# Fitting a nanobody to the aromatic face of RsfS

Water is hard to displace selectively. On the ribosomal silencing factor RsfS from Treponema, the site considered here mixed exposed aromatic and aliphatic side chains with charged residues and open stretches of backbone. A binder had to cover the greasy parts without stranding polar groups that water had been satisfying.

The target sequence: MIENFDFYTPALELGKLLRDFKGENVVVLDLRDKNIWTDFFVVCTVTSAAHSAGLEKRVYEFLPEHNLEEYHTKRKSPDGDEWRLIDLGGIVVHLMSETARNFYSLEKIWFDSKNILED

The starting binder, a 121-residue nanobody: QVQLQESGGGLVQAGGSLRLSCAASGRTLSDYVMGWFRQAPGKEREFVAAISRSGGSTNYADSVKGRFTISRDNAKNTVYLQMNSLKPEDTAVYYCAAYSLFPSSEMYVYWGQGTQVTVSS

Predicted structure:
């Protein structure tokens, strides 16, 4: 397994990237002690489909510089335009409308996880 | 796939109590972080409470803290919501939700069908 690969640093940098490109209410949730299929959620509120697509493009441009790859699944859109995700294995980026973010409440469900992204 | 069925709703006077249950079939709930949500008429579904897989940690919406208690019994494959000191503003359809830990699923969240809670003044 990838015991030495550091997902912590790129998760933080992705959070900062999304914030820099006007992603709203960006958090990085540390899931490493939850024994699930990923180490970090990067969660970001988007204001439109175009905003989501723009942020998604920035994430894809970020990947090669950090030796990250997208794990292609059949579905990257758990809820159409309201919730899209990018699965990087050790990091999952969630781009969510405000409505979907409130509805699915990822931060409240994984409340034991610490938001490691500071201002 | 997991199937969730809520029960225990009904009509209760303000200040009263109800206990909701969420029974699961198809999969063992011990693999899921579980939550309760509610949806009042004309409003969006909102978070109420969450409980870790083991039951060791819980989280609550501010509006219900101190009044509601989420618990789970993994041996009975059931999650509970004890609702005390009920207020008319707690009137809603209550849904349980199971958050998947497996990325191969097309759905990350499984919902029950809901149970109506009505609190009269």
């Amino acid at each position: 397994m990838i015991e030495n690969f550091d997902f912590y640093t790129p998760a933080l940098e992705l959070g900062k990237l999304l914030r820099d490109f006007k992603g709203e209410n960006v958090v990085v949730l540390d899931l490493r002690d939850k024994n699930i299929w990923t180490d970090f959620f990067v969660v970001c509120t988007v204001t439109s489909a175009a905003h989501s697509a723009g942020l998604e493009k920035r994430v894809y441009e970020f990947l090669p510089e950090h030796n990250l790859e997208e794990y292609h699944t059949k579905r990257k859109s758990p809820d159409g335009d309201e919730w899209r995700l990018i699965d990087l294995g050790g990091i999952v980026v969630h781009l969510m409308s405000e409505t979907a973010r409130n509805f699915y409440s990822l931060e409240k469900i994984w409340f034991d996880s610490k938001n490691i992204l500071e201002d | 796939q997991v199937q969730l069925q809520e029960s225990g709703g009904g009509l209760v006077q303000a200040g009263g109590s109800l206990r909701l249950s969420c029974a699961a079939s198809g999969r063992t709930l011990s693999d899921y972080v579980m939550g309760w949500f509610r949806q009042a008429p004309g409003k969006e579904r909102e978070f109420v409470a969450a409980i870790s897989r083991s039951g060791g940690s819980t989280n609550y919406a501010d509006s219900v803290k101190g009044r509601f208690t989420i618990s789970r019994d993994n041996a009975k494959n059931t999650v509970y919501l004890q609702m005390n000191s009920l207020k008319p503003e707690d009137t809603a359809v209550y849904y349980c939700a199971a958050y998947s830990l497996f990325p191969s699923s097309e759905m990350y969240v499984y919902w029950g069908q809901g149970t109506q809670v009505t609190v009269s003044s």

All structures and outcomes here came from computer modelling of the interface, and none from experiment. Residues are numbered sequentially along each chain, not by an antibody scheme. A script chose the replacements, and each design was compared with its parent, the best design up to that point.

At the start, the nanobody's framework lay against the target's helical stretch from Phe103 to Ile109. CDR1 met the target's Ile109, CDR2 covered its Phe111, and CDR3 reached across to its Ile36 and Trp37.

## Around the target's Ile109 and Phe111

The first design combined N59K in CDR2 with V109I in CDR3, and it was predicted to weaken binding. In the parent, binder Asn59 hydrogen-bonded to the backbone of the target's Lys108 and rested against its Phe111, while binder Val109 lay on the target's Tyr104. Lysine is longer than asparagine and would bring a positive charge near another lysine. The model could not place this design reliably, so neither replacement could be singled out.

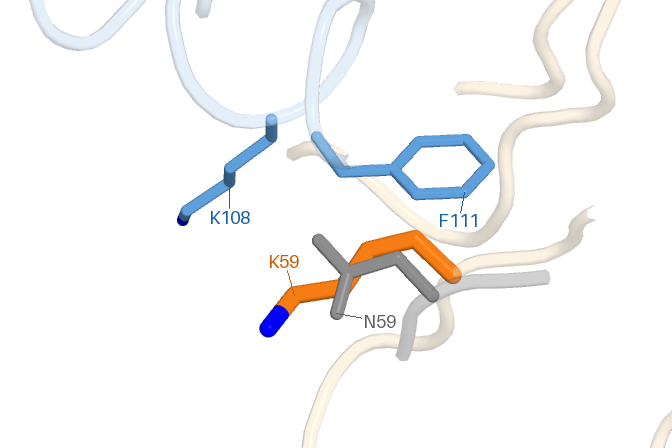
The N59K replacement beside the target's Lys108 and Phe111, with the old side chain in gray, the new one in orange and target residues in blue. Throughout, dashed lines are the polar contacts of just the one model drawn; only those that persist from model to model count as bonds in the text.

With S52N in CDR2 and M107L in CDR3, the modelled interaction got stronger, and the pair was carried forward. Binder position 52 only grazed the target's Phe111 and Asp112, whether as serine or asparagine, and position 107 had no lasting contact as either methionine or leucine. Nearby, binder Tyr108 left the target's Pro78 and met its His94. These contacts did not clearly explain the gain.

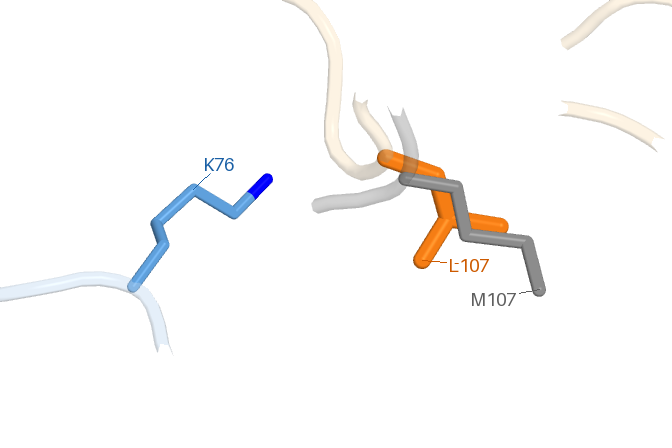
The M107L replacement, shown with the target's Lys76.

V33P and G35D, both in CDR1, were predicted to weaken binding greatly. Binder Val33 had sat against the target's Ile109 and Trp110, with binder Gly35 at the edge of that same isoleucine. No dependable structure emerged. Proline removes a backbone hydrogen-bond donor, and aspartate would put a charge beside a hydrophobic patch, so either could have been responsible.

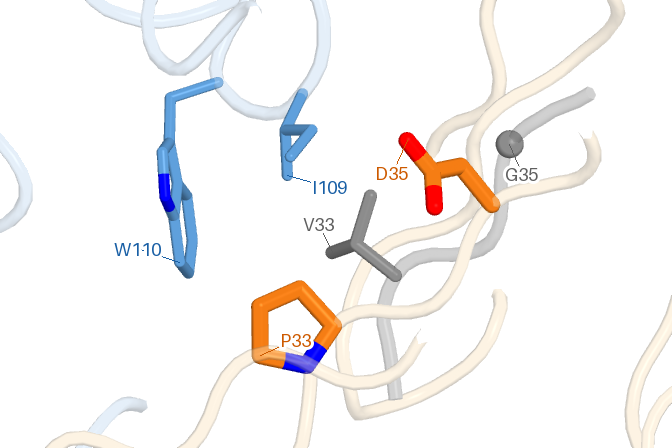
The V33P and G35D replacements near the target's Ile109 and Trp110.

Next came N52S, which restored the original serine, together with P103T in CDR3, and the modelled interaction got weaker. Binder Asn52 had been only a marginal contact, whereas binder Pro103 lay on the target's Trp37. A proline ring stacks well on an indole and also restrains its own loop. Threonine might have given up both advantages, although the new binding arrangement was too uncertain to show this.

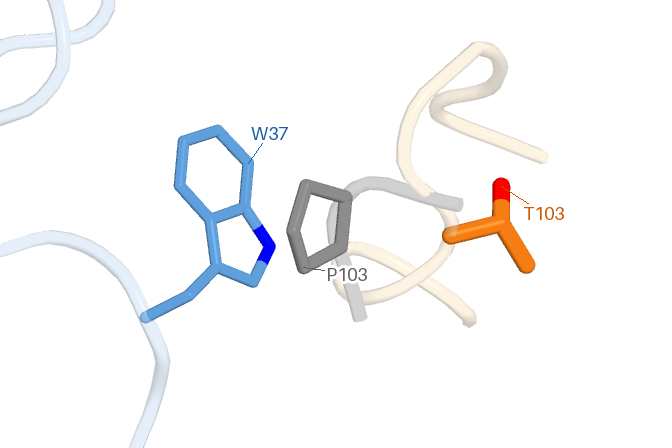
The P103T replacement next to the target's Trp37.

Pairing A50F with T58V in CDR2 made the modelled interaction much weaker. The methyl group of binder Ala50 had fitted against the target's Ile109 and Phe111, while binder Thr58 merely brushed the latter. The model found no convincing fit for the pair. A phenyl ring may simply have been too large for the space alanine occupied, but it was not tested alone.

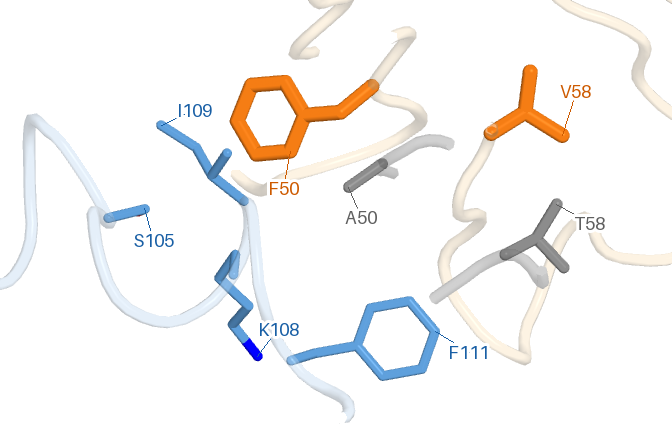
The A50F and T58V replacements with the target's Ser105, Lys108, Ile109 and Phe111.

A design carrying V33F and P103W was predicted to weaken binding. Both replacements put large aromatic rings where compact side chains had been: binder Val33 against the target's Ile109 and Trp110, and binder Pro103 against its Trp37. Aromatic partners need room and the right angle to stack. Crowding was a plausible cause, though no reliable complex was available to confirm it.

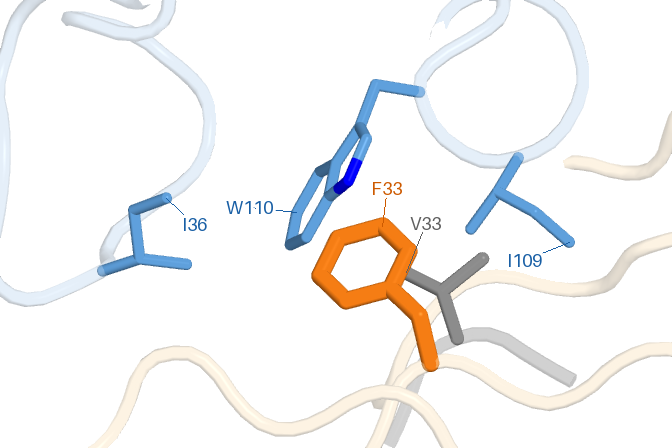
The V33F replacement near the target's Ile36, Ile109 and Trp110.

V33L on its own was predicted to strengthen binding, and this design became the parent. Binder Leu33 touched the same target residues that valine had, Ile109 and Trp110. Leucine is one carbon larger and branches farther from the backbone, so it probably filled this hydrophobic space more completely, without the rigid bulk of a phenyl ring.

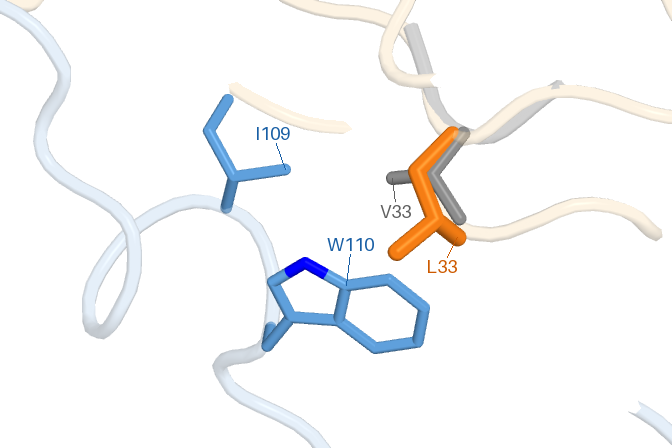
The V33L replacement against the target's Ile109 and Trp110.

## CDR3 across Trp37 and the helix

The modelled interaction got weaker with L101I and P103V, both in CDR3. Binder Ile101 kept leucine's contacts with the target's Ile36 and Trp110, and its backbone hydrogen-bonded to the target's Trp37. Binder Val103, however, only skimmed the tryptophan ring that proline had covered. Elsewhere, binder Phe47 lost the target's Ile109, and binder Tyr108 lost its Trp83 and Leu85, although binder Leu107 picked up Leu85. Two beta-branched residues may have shifted the loop enough to loosen the wider interface.

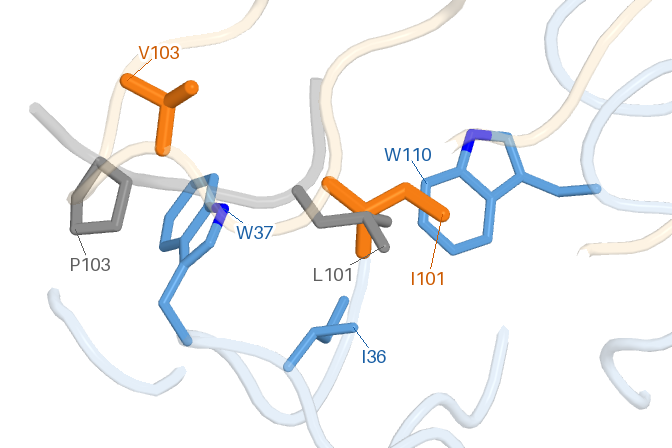
The L101I and P103V replacements with the target's Ile36, Trp37 and Trp110.

Y99V with P103I, again in CDR3, was predicted to weaken binding sharply. Binder Tyr99 had hydrogen-bonded to the backbone of the target's Tyr104 while lying against its Leu106 and Ile109. Valine has neither the reach nor the hydroxyl for that role. The design also gave up the proline on the target's Trp37, and its position on the target could not be established.

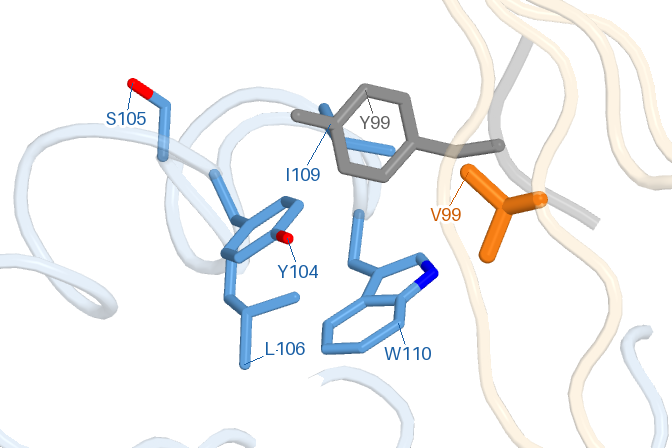
The Y99V replacement with the target's Tyr104, Ser105, Leu106, Ile109 and Trp110.

## CDR2 beside Lys108 and Phe111

A50G and S57A together left the modelled interaction far weaker. Binder Ala50 had touched the target's Ile109 and Phe111, and binder Ser57 had also leaned on that phenylalanine. The replacements removed only a methyl group and a hydroxyl, yet the model no longer settled on a complex. Glycine may have left a cavity, which, along with the earlier phenylalanine design, would suggest a close size requirement at position 50. Both results came from pairs, however.

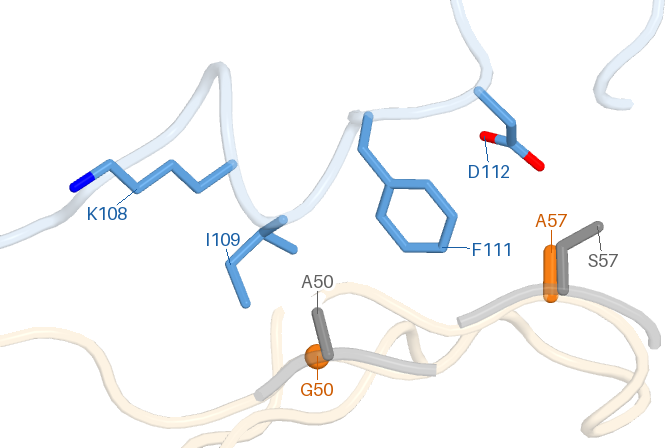
The A50G and S57A replacements near the target's Lys108, Ile109, Phe111 and Asp112.

N59K, this time alone, was predicted to weaken binding by a large margin. Binder Asn59 had still been bonding to the backbone of the target's Lys108 and touching its Phe111, and the lysine design had no trustworthy placement. Here the loss belonged to a single replacement. A short, neutral amide apparently suited this backbone partner much better than a long, charged chain.

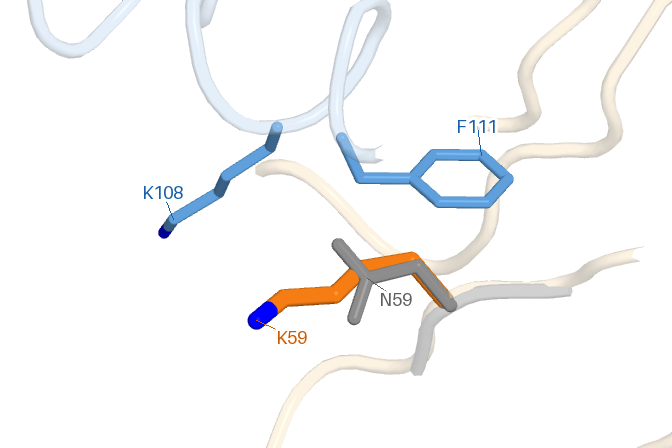
The N59K replacement with the target's Lys108 and Phe111.

## From the Ile36 loop to Tyr104

L101E in CDR3 left predicted binding essentially unchanged, and the parent was retained. Binder Leu101 had rested on the target's Ile36 and Trp110, whereas glutamate lay against its Asn35 and hydrogen-bonded to the backbone of Ile36. Binder Tyr99 and Tyr108 both gained contact with the target's Trp110, and Tyr108 also reached its Phe41. The new hydrogen bond and the neighbors' adjustments seemed to make up for the missing leucine.

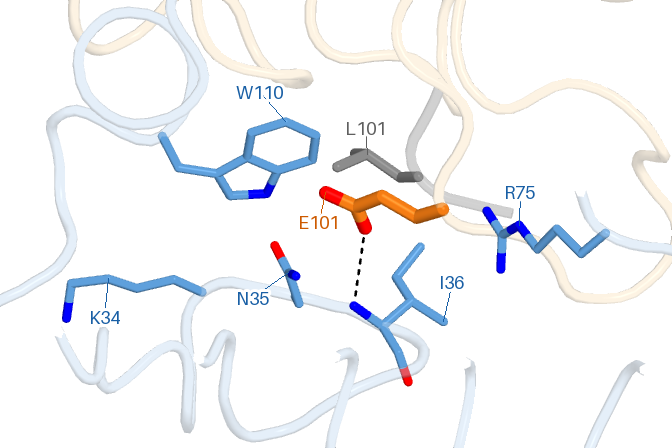
The L101E replacement with the target's Lys34, Asn35, Ile36, Arg75 and Trp110.

The modelled interaction became much weaker when N52Q in CDR2 was combined with Y99N in CDR3. Binder Asn52 had made only glancing contact with the target's Phe111 and Asp112. Binder Tyr99 had far more to lose, with its bond to the backbone of the target's Tyr104 and its ring against the helix. Asparagine can hydrogen-bond but was probably too short and polar to substitute, although the unresolved complex left the blame open.

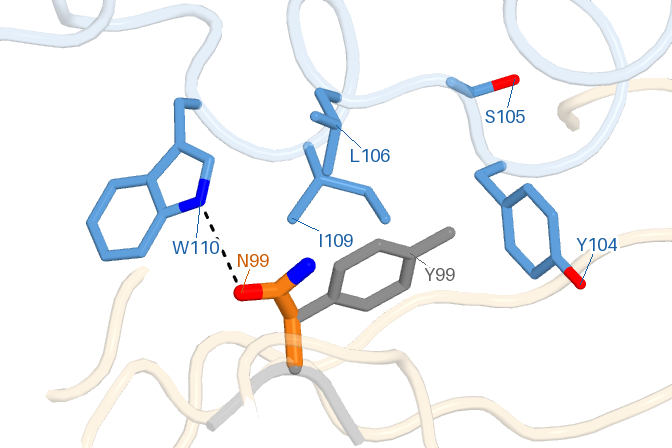
The Y99N replacement near the target's Tyr104, Ser105, Leu106, Ile109 and Trp110.

By itself, Y99V was predicted to weaken binding severely. Without binder Tyr99 spanning the target's Leu106 and Ile109 and bonding to the backbone of its Tyr104, the model gave no credible complex. This replacement was therefore enough for a large loss even with binder Pro103 intact. Since neither a small hydrophobic residue nor a small polar one had served, the position likely needed tyrosine's combination of ring and hydroxyl.

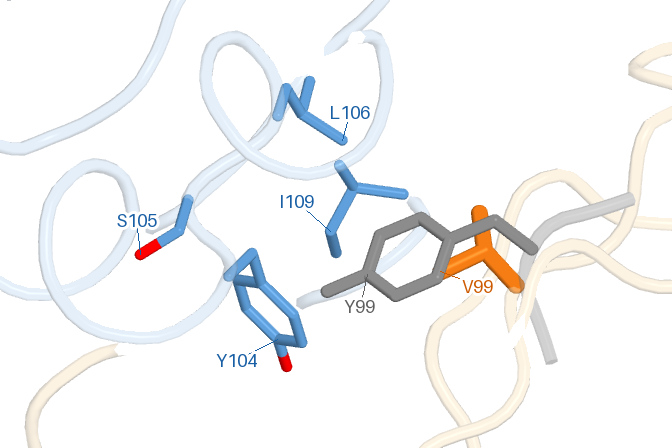
The Y99V replacement beside the target's Tyr104, Ser105, Leu106 and Ile109.

## The rim near Arg75 and Lys76

I51W in CDR2 and E106Q in CDR3 produced a far weaker modelled interaction. Binder Ile51 had scarcely reached the target's Phe111, and binder Glu106 had scarcely reached its Lys76, so direct contacts explained little, and the new placement was uncertain. Position 51 usually points into a nanobody's own core, where tryptophan could distort CDR2. Glutamine also removed a negative charge near a basic stretch of the target.

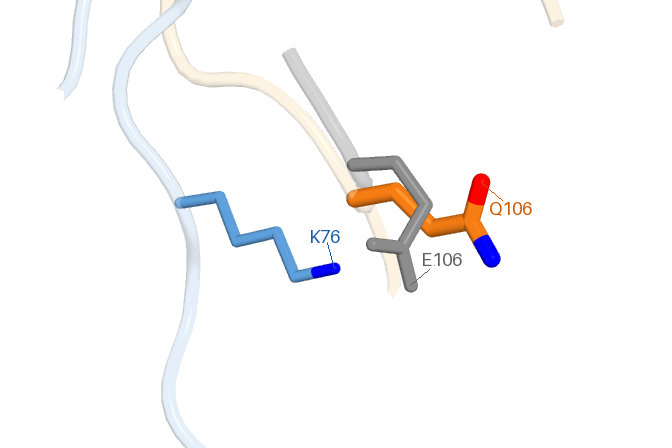
The E106Q replacement near the target's Lys76.

Two glycines in CDR3, S100G and S105G, were predicted to strengthen binding and were carried forward. Binder position 100 lost its faint contact with the target's Trp110, while position 105 traded a light touch on the target's Lys76 for a hydrogen bond from its own backbone to the target's Arg75. Binder Tyr99 gained the target's Trp110, Leu101 gained its Phe41, and Leu107 took over its Trp83 from binder Tyr108 and Val109. Tyr108 also left the target's Leu85. Glycine allows backbone angles that serine disfavors, so the pair may have let the loop settle into a better fit.

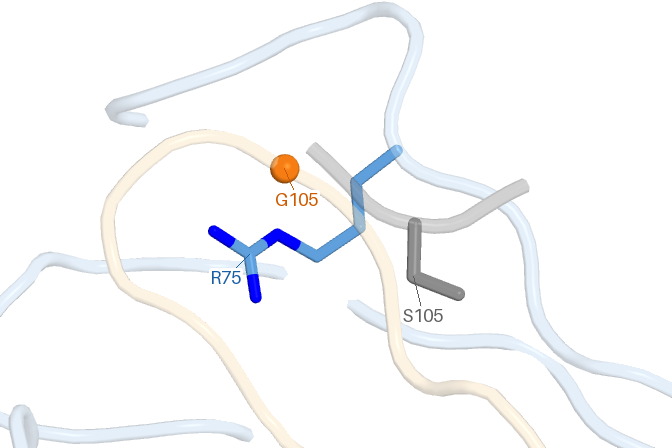
The S105G replacement beside the target's Arg75, with the old binder laid onto the new pose.

With S104R and Y108E in CDR3, the modelled interaction got stronger, and both were kept. Binder Ser104 had made no consistent contact, and arginine just reached the target's Tyr71, Arg75 and Asp87. Binder position 108 stayed clear of the target as either tyrosine or glutamate, and binder Phe47 lost contact with the target's Ser105. Attraction to Asp87 or a change in loop shape might have helped, but such light contacts did not establish a cause.

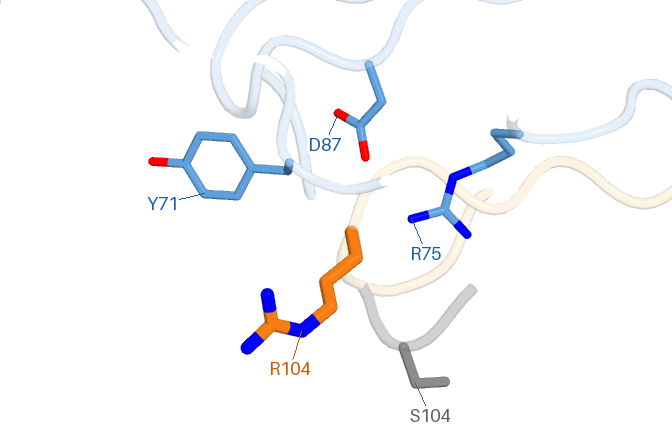
The S104R replacement with the target's Tyr71, Arg75 and Asp87, the old binder laid onto the new pose.

## The whole interface

That design was the best overall, carrying V33L, S52N, S100G, S104R, S105G, M107L and Y108E. It was predicted to bind far more strongly than the starting nanobody, with moderate confidence in the modelled interface.

Its sequence: QVQLQESGGGLVQAGGSLRLSCAASGRTLSDYLMGWFRQAPGKEREFVAAINRSGGSTNYADSVKGRFTISRDNAKNTVYLQMNSLKPEDTAVYYCAAYGLFPRGELEVYWGQGTQVTVSS

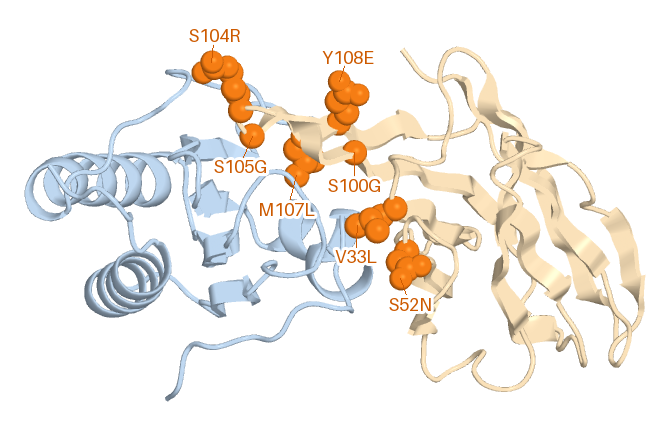
The final complex, with the target in pale blue, the binder in pale orange and side chains that differ from the start as orange spheres.

The predictions favored a closely fitted hydrophobic cover over the target's Ile109, Trp110 and Phe111, with leucine at binder position 33 and small side chains at 50 and 57. Framework residues Phe37, Arg45, Phe47 and Trp111 of the binder covered the adjoining helical surface. The clearest requirements were binder Tyr99 and Asn59, each combining surface contact with a hydrogen bond to the target's backbone. At the edge, binder Asn52 ended up bonded to the target's Asp112, and binder Arg53 to the backbone of its Lys34 and Asn35.

In CDR3, the models favored proline at 103 against the target's Trp37, and glycines at 100 and 105, the latter finally bonding through its backbone to the target's Asp87. Binder Leu107 and Val109 covered the target's Pro78 and Trp83, while position 101 tolerated either leucine or glutamate. The predictions argued most directly against lysine at binder position 59 and shrinking Tyr99 to valine. Paired replacements also cautioned against large aromatics at 33, 50 and 51, aspartate at 35, glycine at 50, and giving up Pro103.